Substitutions in a minibinder against an SDR family oxidoreductase

The target was an SDR family NAD(P)-dependent oxidoreductase, possibly a single domain of it.

Target sequence: MTFPVLEGKVAIVTGAPMGMGESTAKLFAEAKAKVVIADFNEEKGCQVAEEIKAAGGEATFVKVDISNSEQVQEMVTFTVETYGKRVATQNMSTVT

Starting minibinder sequence: SSYEVIVVRRGMLLVSASKDDPRLVPSDNPATYSTRRAAVRMGRRVLRAYPDVRPENVFILRN

Modelled complex:
């Protein structure tokens, strides 16, 4: 029942290994986003990415420490190289 | 750039009914905003209109 409202978009999701981030990543993939799971926890992050791919979605995992600006920049570069130049999401909890 | 507002509520991806209407509807045609500030302003209106929606479930997309 999920509209493909994110088709053609790339969505970066943090917190995906646990709780709300995981459910958001899966829902974005159902909406046809290409999902980049950006988190420090490799094991669980890769697991979520594999679950999305097994369900027919597109996902990849990038290990990143969000507080490290060099790692964030590397993650953006990886996202562009993997899925092109559309890099999309920030939720309202981080808006200043 | 253009901006859009996407909301996760009760396991669904929803968008505002129009540029000036924070009612959430299931649609594949999100309203677009020319500035991030305008999109954020709509996000805040959605949060006020729907107390069960948390800030972490309202997303600002940049195209």
């Amino acid at each position: 029942m999920t509209f493909p409202v994110l088709e053609g978009k790339v969505a970066i999701v943090t917190g995906a290994p646990m709780g709300m981030g995981e459910s958001t990543a899966k829902l974005f993939a159902e909406a046809k986003a290409k999902v980049v799971i950006a988190d420090f926890n490799e094991e669980k992050g890769c697991q979520v990415a594999e679950e999305i791919k097994a369900a027919g979605g597109e996902a990849t995992f990038v290990k990143v420490d969000i507080s490290n600006s060099e790692q964030v920049q590397e993650m953006v570069t990886f996202t562009v190289e993997t899925y092109g130049k559309r890099v999309a999401t920030q939720n309202m909890s981080t808006v200043t | 750039s253009s901006y859009e507002v996407i909301v996760v509520r009760r396991g669904m991806l929803l968008v505002s009914a129009s540029k000036d209407d924070p009612r959430l509807v299931p649609s594949d045609n999100p309203a677009t905003y020319s500035t991030r500030r305008a999109a954020v302003r709509m996000g805040r209106r959605v949060l006020r209109a729907y107390p069960d929606v948390r800030p972490e479930n309202v997303f600002i997309l940049r195209n």

All structures and effects on binding described here came from computation rather than measurement.

The first step, E4D/F59W, was predicted to be helpful and gave the current lead. In the binder's first strand, D4 kept the salt bridge that E4 had made with target K9. In its third strand, W59 retained the phenylalanine's contacts with target T24, F28 and N91 and also reached Q90. The larger ring may have filled this site better, although the two substitutions were not separated.

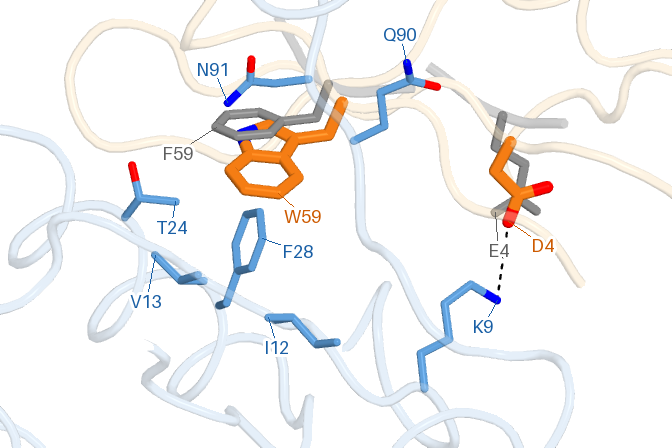
E4D/F59W with target K9, T24, F28, Q90 and N91, showing old side chains in gray, new ones in orange and target residues in blue. Dashes in these pictures mark polar contacts in a single prediction; the description keeps to bonds found in a majority of the models.

P55R/V58S was computed to be unfavorable and was dropped. Binder P55, in a loop, and V58, in the third strand, had each gripped target M92 through a backbone hydrogen bond and nonpolar contact. R55 lay against only target S93, and S58 merely grazed N91. The binder's helix also lost contact with target Q90 and M92, suggesting that a small polar serine could not support the packing around the methionine.

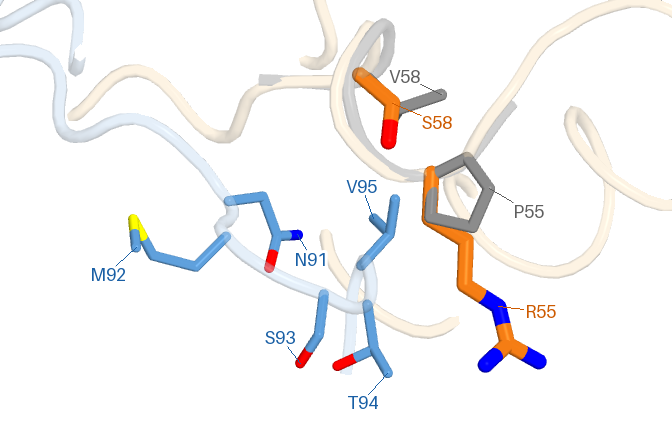
P55R/V58S with target N91, M92, S93 and V95.

With L61D, the binder was more likely to bind, by the model, and this variant became the current lead. The third-strand leucine had rested against target K9 and A88. The aspartate lay against K9 and T89 and formed a salt bridge with the lysine, while binder R62 gained a backbone hydrogen bond to target A88. Charge pairing probably secured this end of the strand.

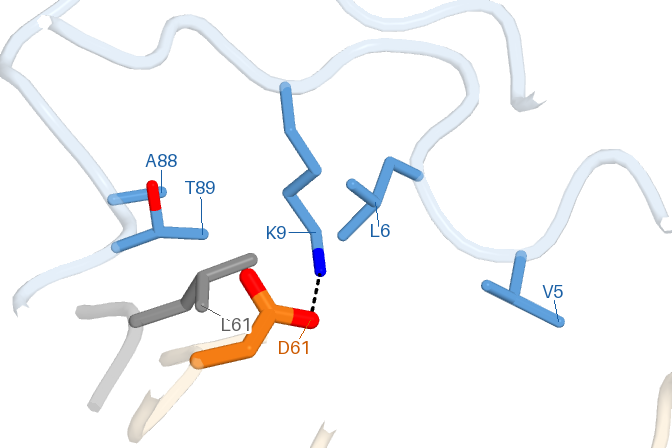
L61D with target K9, A88 and T89.

The next step, E56N/W59F/I60F, was predicted to be harmful and was not kept. Binder loop position 56 touched the target only lightly with either side chain. F60 preserved the backbone bond to target Q90 and extended its contacts from M92 to N91 and V95, but F59 gave up the tryptophan's contacts with target T89 and Q90. The smaller ring was a plausible cause, though not an isolated one.

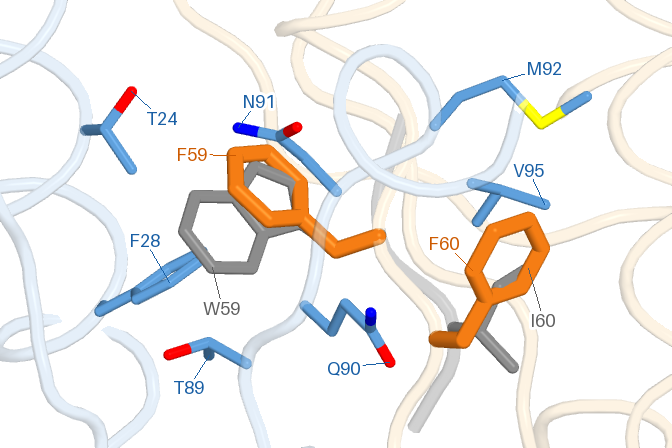
W59F and I60F with target T24, F28, T89, Q90, N91, M92 and V95.

W59Q alone was computed to be strongly unfavorable and was rejected. The tryptophan had spanned target T24 and F28, in a helix, and T89, Q90 and N91, in a strand. With glutamine, no reliable bound arrangement emerged, presumably because a flexible polar side chain could not replace the broad aromatic surface.

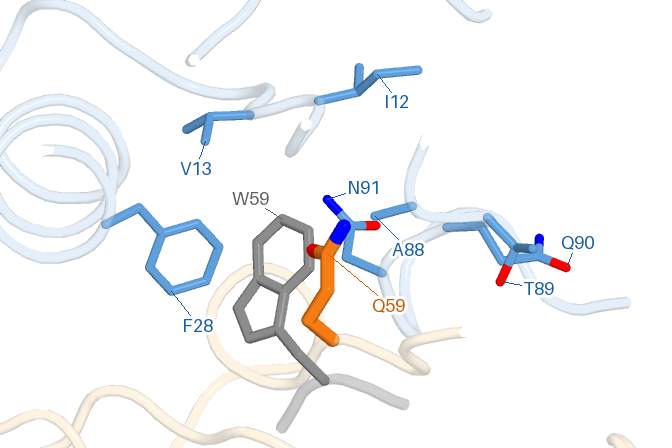
W59Q with target V13, F28, T89, Q90 and N91.

S27Y/V58L/I60Q left the binder far less likely to bind, by the model, and was discarded. Binder S27, in a loop, had only brushed target F3 and V5, whereas V58 and I60 had enclosed target M92 and made backbone bonds to M92 and Q90. The variant could not be placed with confidence. A polar residue at 60 or a bulkier one at 58 may have disrupted this packing.

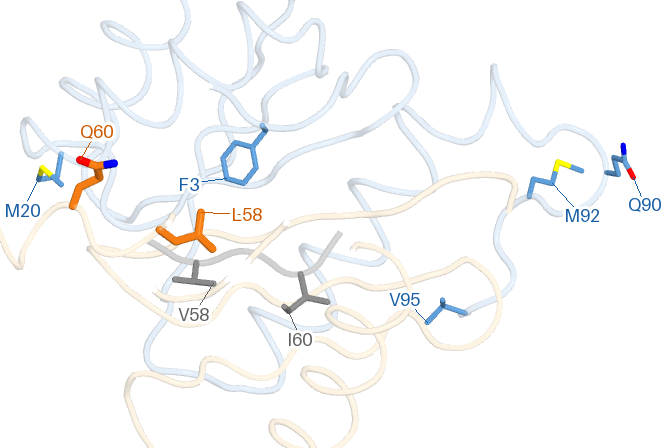
V58L and I60Q with target M20, Q90, M92 and V95.

W59V was predicted to be very harmful, and the current lead stood. As with glutamine, the complex had no dependable structure. Valine is nonpolar and suits a strand, so the result suggested that size also mattered for bridging target F28 and the strand around Q90.

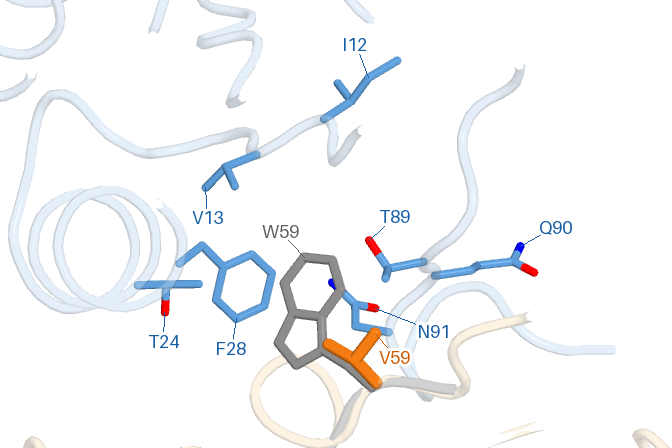
W59V, laid onto the earlier design's pose, with target T24, F28, T89, Q90 and N91.

The substitution L13A was computed to be highly unfavorable and was set aside. In the binder's second strand, L13 had nestled against target T2, L27 and F28. With alanine the binding position became uncertain, probably because a methyl group left this largely hydrophobic patch uncovered.

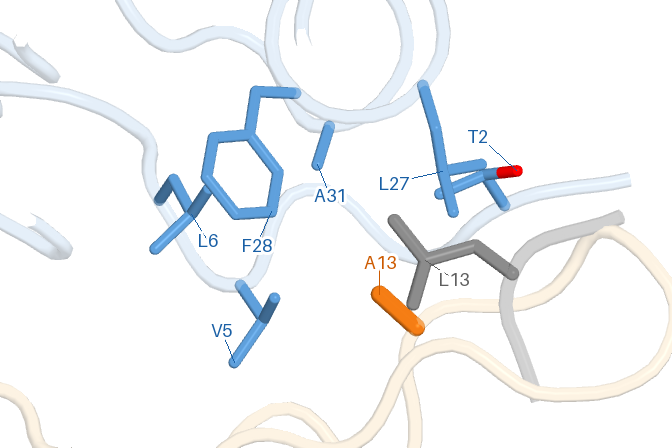
L13A with target T2, L6, L27 and F28.

R36N/G43Y/P55R was predicted to be very harmful and was not adopted. In the binder's helix, R36 had hydrogen-bonded to target Q90 and G43 had sat just within reach of M92, while P55 had contacted M92 and S93. None of the replacements held a stable contact, and binder V40 and V58 lost their hold on target V95 and M92, respectively. Asparagine may have been too short, or tyrosine too bulky for the space left by glycine.

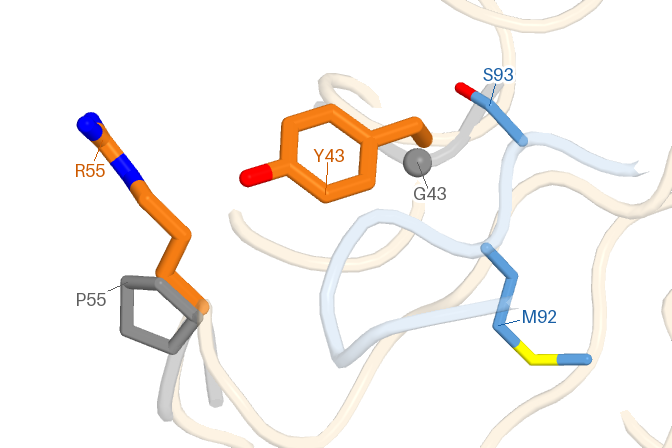
G43Y and P55R with target M92 and S93.

After R44L/P55G, the binder was less likely to bind, by the model, so the current lead was retained. L44, in the binder's helix, packed against target M92 and V95, where arginine had only skimmed M92. However, G55 kept just the backbone bond to M92, losing proline's packing on M92 and S93, and binder V40 parted from target V95. These losses and the added loop flexibility may have outweighed the gain.

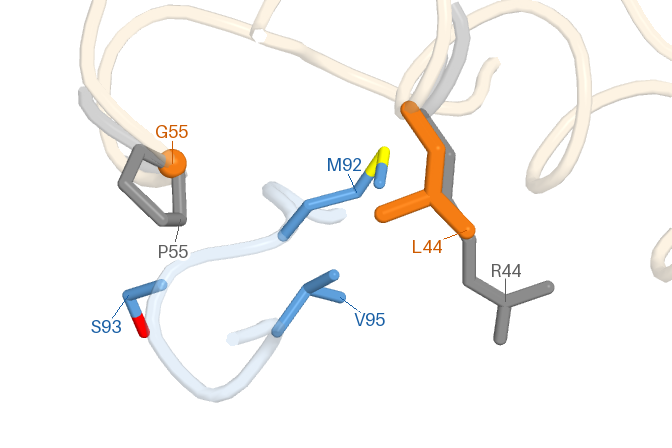
R44L/P55G with target M92, S93 and V95.

L13V/G43R/I60F was computed to be strongly unfavorable and was abandoned. It shortened the binder side chain that had covered target L27 and F28, and enlarged two residues beside target M92. No trustworthy complex was obtained, so lost packing and crowding could not be told apart.

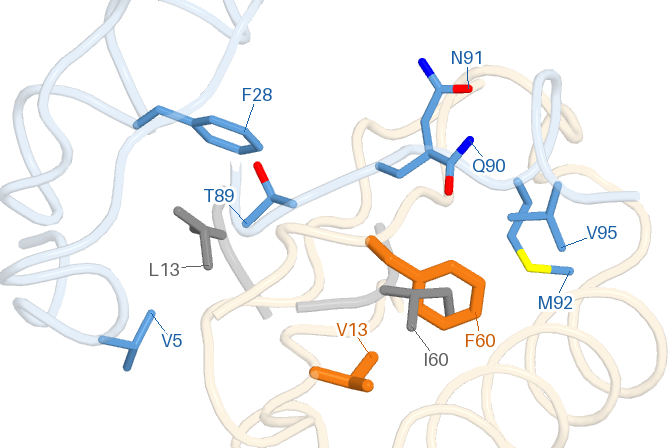
L13V and I60F, laid onto the earlier design's pose, with target F28, Q90, M92 and V95.

K19P/P55R/I60L was predicted to be helpful, and all three substitutions entered the current lead. Binder loop position 19 had no lasting target contact before or after, and L60 matched isoleucine's contacts with target Q90 and M92. R55 kept proline's contacts with target M92 and S93 and added hydrogen bonds to the backbone of M92 and V95, while binder R44 reached the backbone of target T96. Arginine at 55 thus appeared able to engage the target's tail, and its earlier poor showings may have reflected the accompanying substitutions.

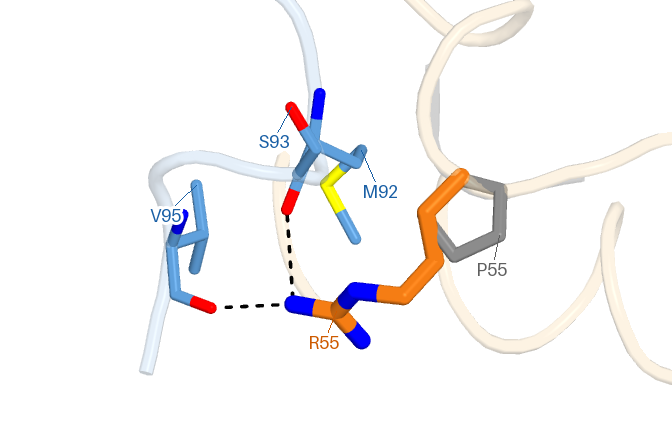
P55R with target M92, S93 and V95.

V5I/M12K/P26M was computed to be favorable and was carried forward as the current lead. Binder position 5, in the first strand, stayed clear of the target, and position 12, in the second, still only grazed target L27. Binder M26, in a loop, brushed target M1 as well as F3, and binder L13 picked up contact with target T2. These small differences did not clearly explain the result.

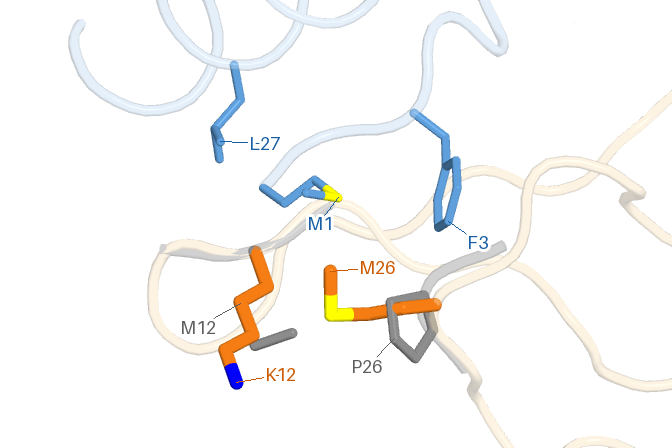
M12K and P26M with target M1, F3 and L27.

S16L made the binder much less likely to bind, by the model, and was rejected. Neither side chain at this binder loop position made a persistent target contact. Elsewhere, binder L13 lost target T2, and D61 traded packing on target L6 and T89 for a hydrogen bond to T89, while binder L47 met target M92. The effect was presumably indirect, and the contacts did not account for its size.

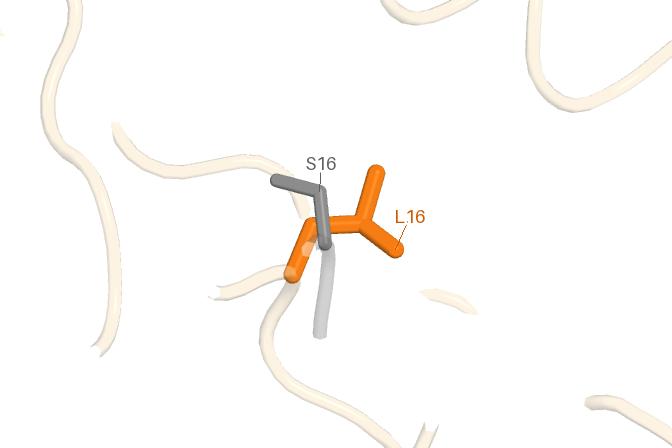
S16L, with the old binder laid onto the new pose and no target residue close enough to be drawn.

E56Y/N57W was predicted to be very harmful and was not retained. Both binder loop residues had been at the fringe of the interface. Y56 now made a backbone bond to target N91, and W57 lay against target V13, T24, F28, T89 and Q90, the site W59 had filled. The binder shifted, and its L13, R36 and V40 lost target T2, Q90 and V95, respectively. The new tryptophan apparently competed for the aromatic site.

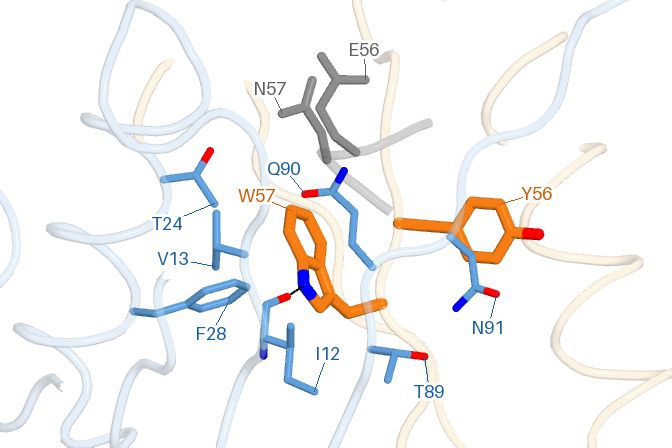
E56Y/N57W, with the old binder laid onto the new pose, beside target I12, V13, T24, F28, T89, Q90 and N91.

V8Q was computed to be unfavorable, leaving the current lead unchanged. In the binder's first strand, V8 had rested on target T24. Glutamine kept that contact, reached target L27 and hydrogen-bonded to S23 and T24, but binder R55 lost its backbone bond to target M92, and binder L13 and D61 lost target T2 and L6. The longer polar side chain may have nudged the binder away from more valuable contacts.

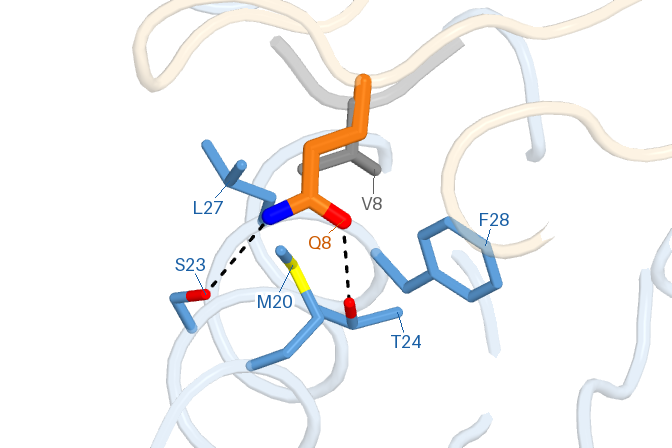
V8Q with target S23, T24 and L27.

The best design overall combined E4D/V5I/M12K/K19P/P26M/P55R/F59W/I60L/L61D. It had a confidently modelled interface and was far more likely to bind than the starting design, by the model.

Final sequence: SSYDIIVVRRGKLLVSASPDDPRLVMSDNPATYSTRRAAVRMGRRVLRAYPDVRRENVWLDRN

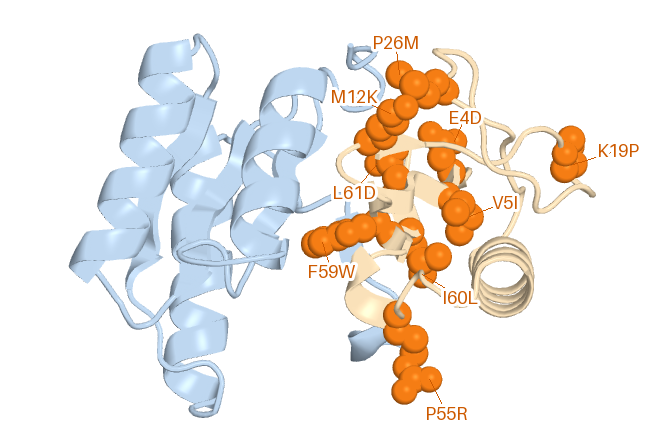
The whole final complex, with the target in pale blue, the binder in pale orange and side chains that differ from the start as orange spheres.

The predictions favored a binder whose third strand and preceding loop paired with the target backbone at A88, Q90 and M92. Single substitutions supported a large aromatic residue, tryptophan, at binder position 59 against target T24, F28 and Q90, leucine at 13 against target L27 and F28, and aspartate at 61 beside target K9. They also favored keeping valine at binder position 8 and serine at 16. Combined substitutions, which were less decisive, pointed to valine at 58 and leucine or isoleucine at 60 around target M92, arginine at 36 for target Q90, and arginine or proline at 55. The predictions argued against small or polar replacements at binder positions 13 and 59 and, less certainly, against polar residues at 58 or 60, bulk at 43 and a competing tryptophan at 57. New contacts did not bring a predicted benefit when they came at the expense of the pairing and packing around target M92.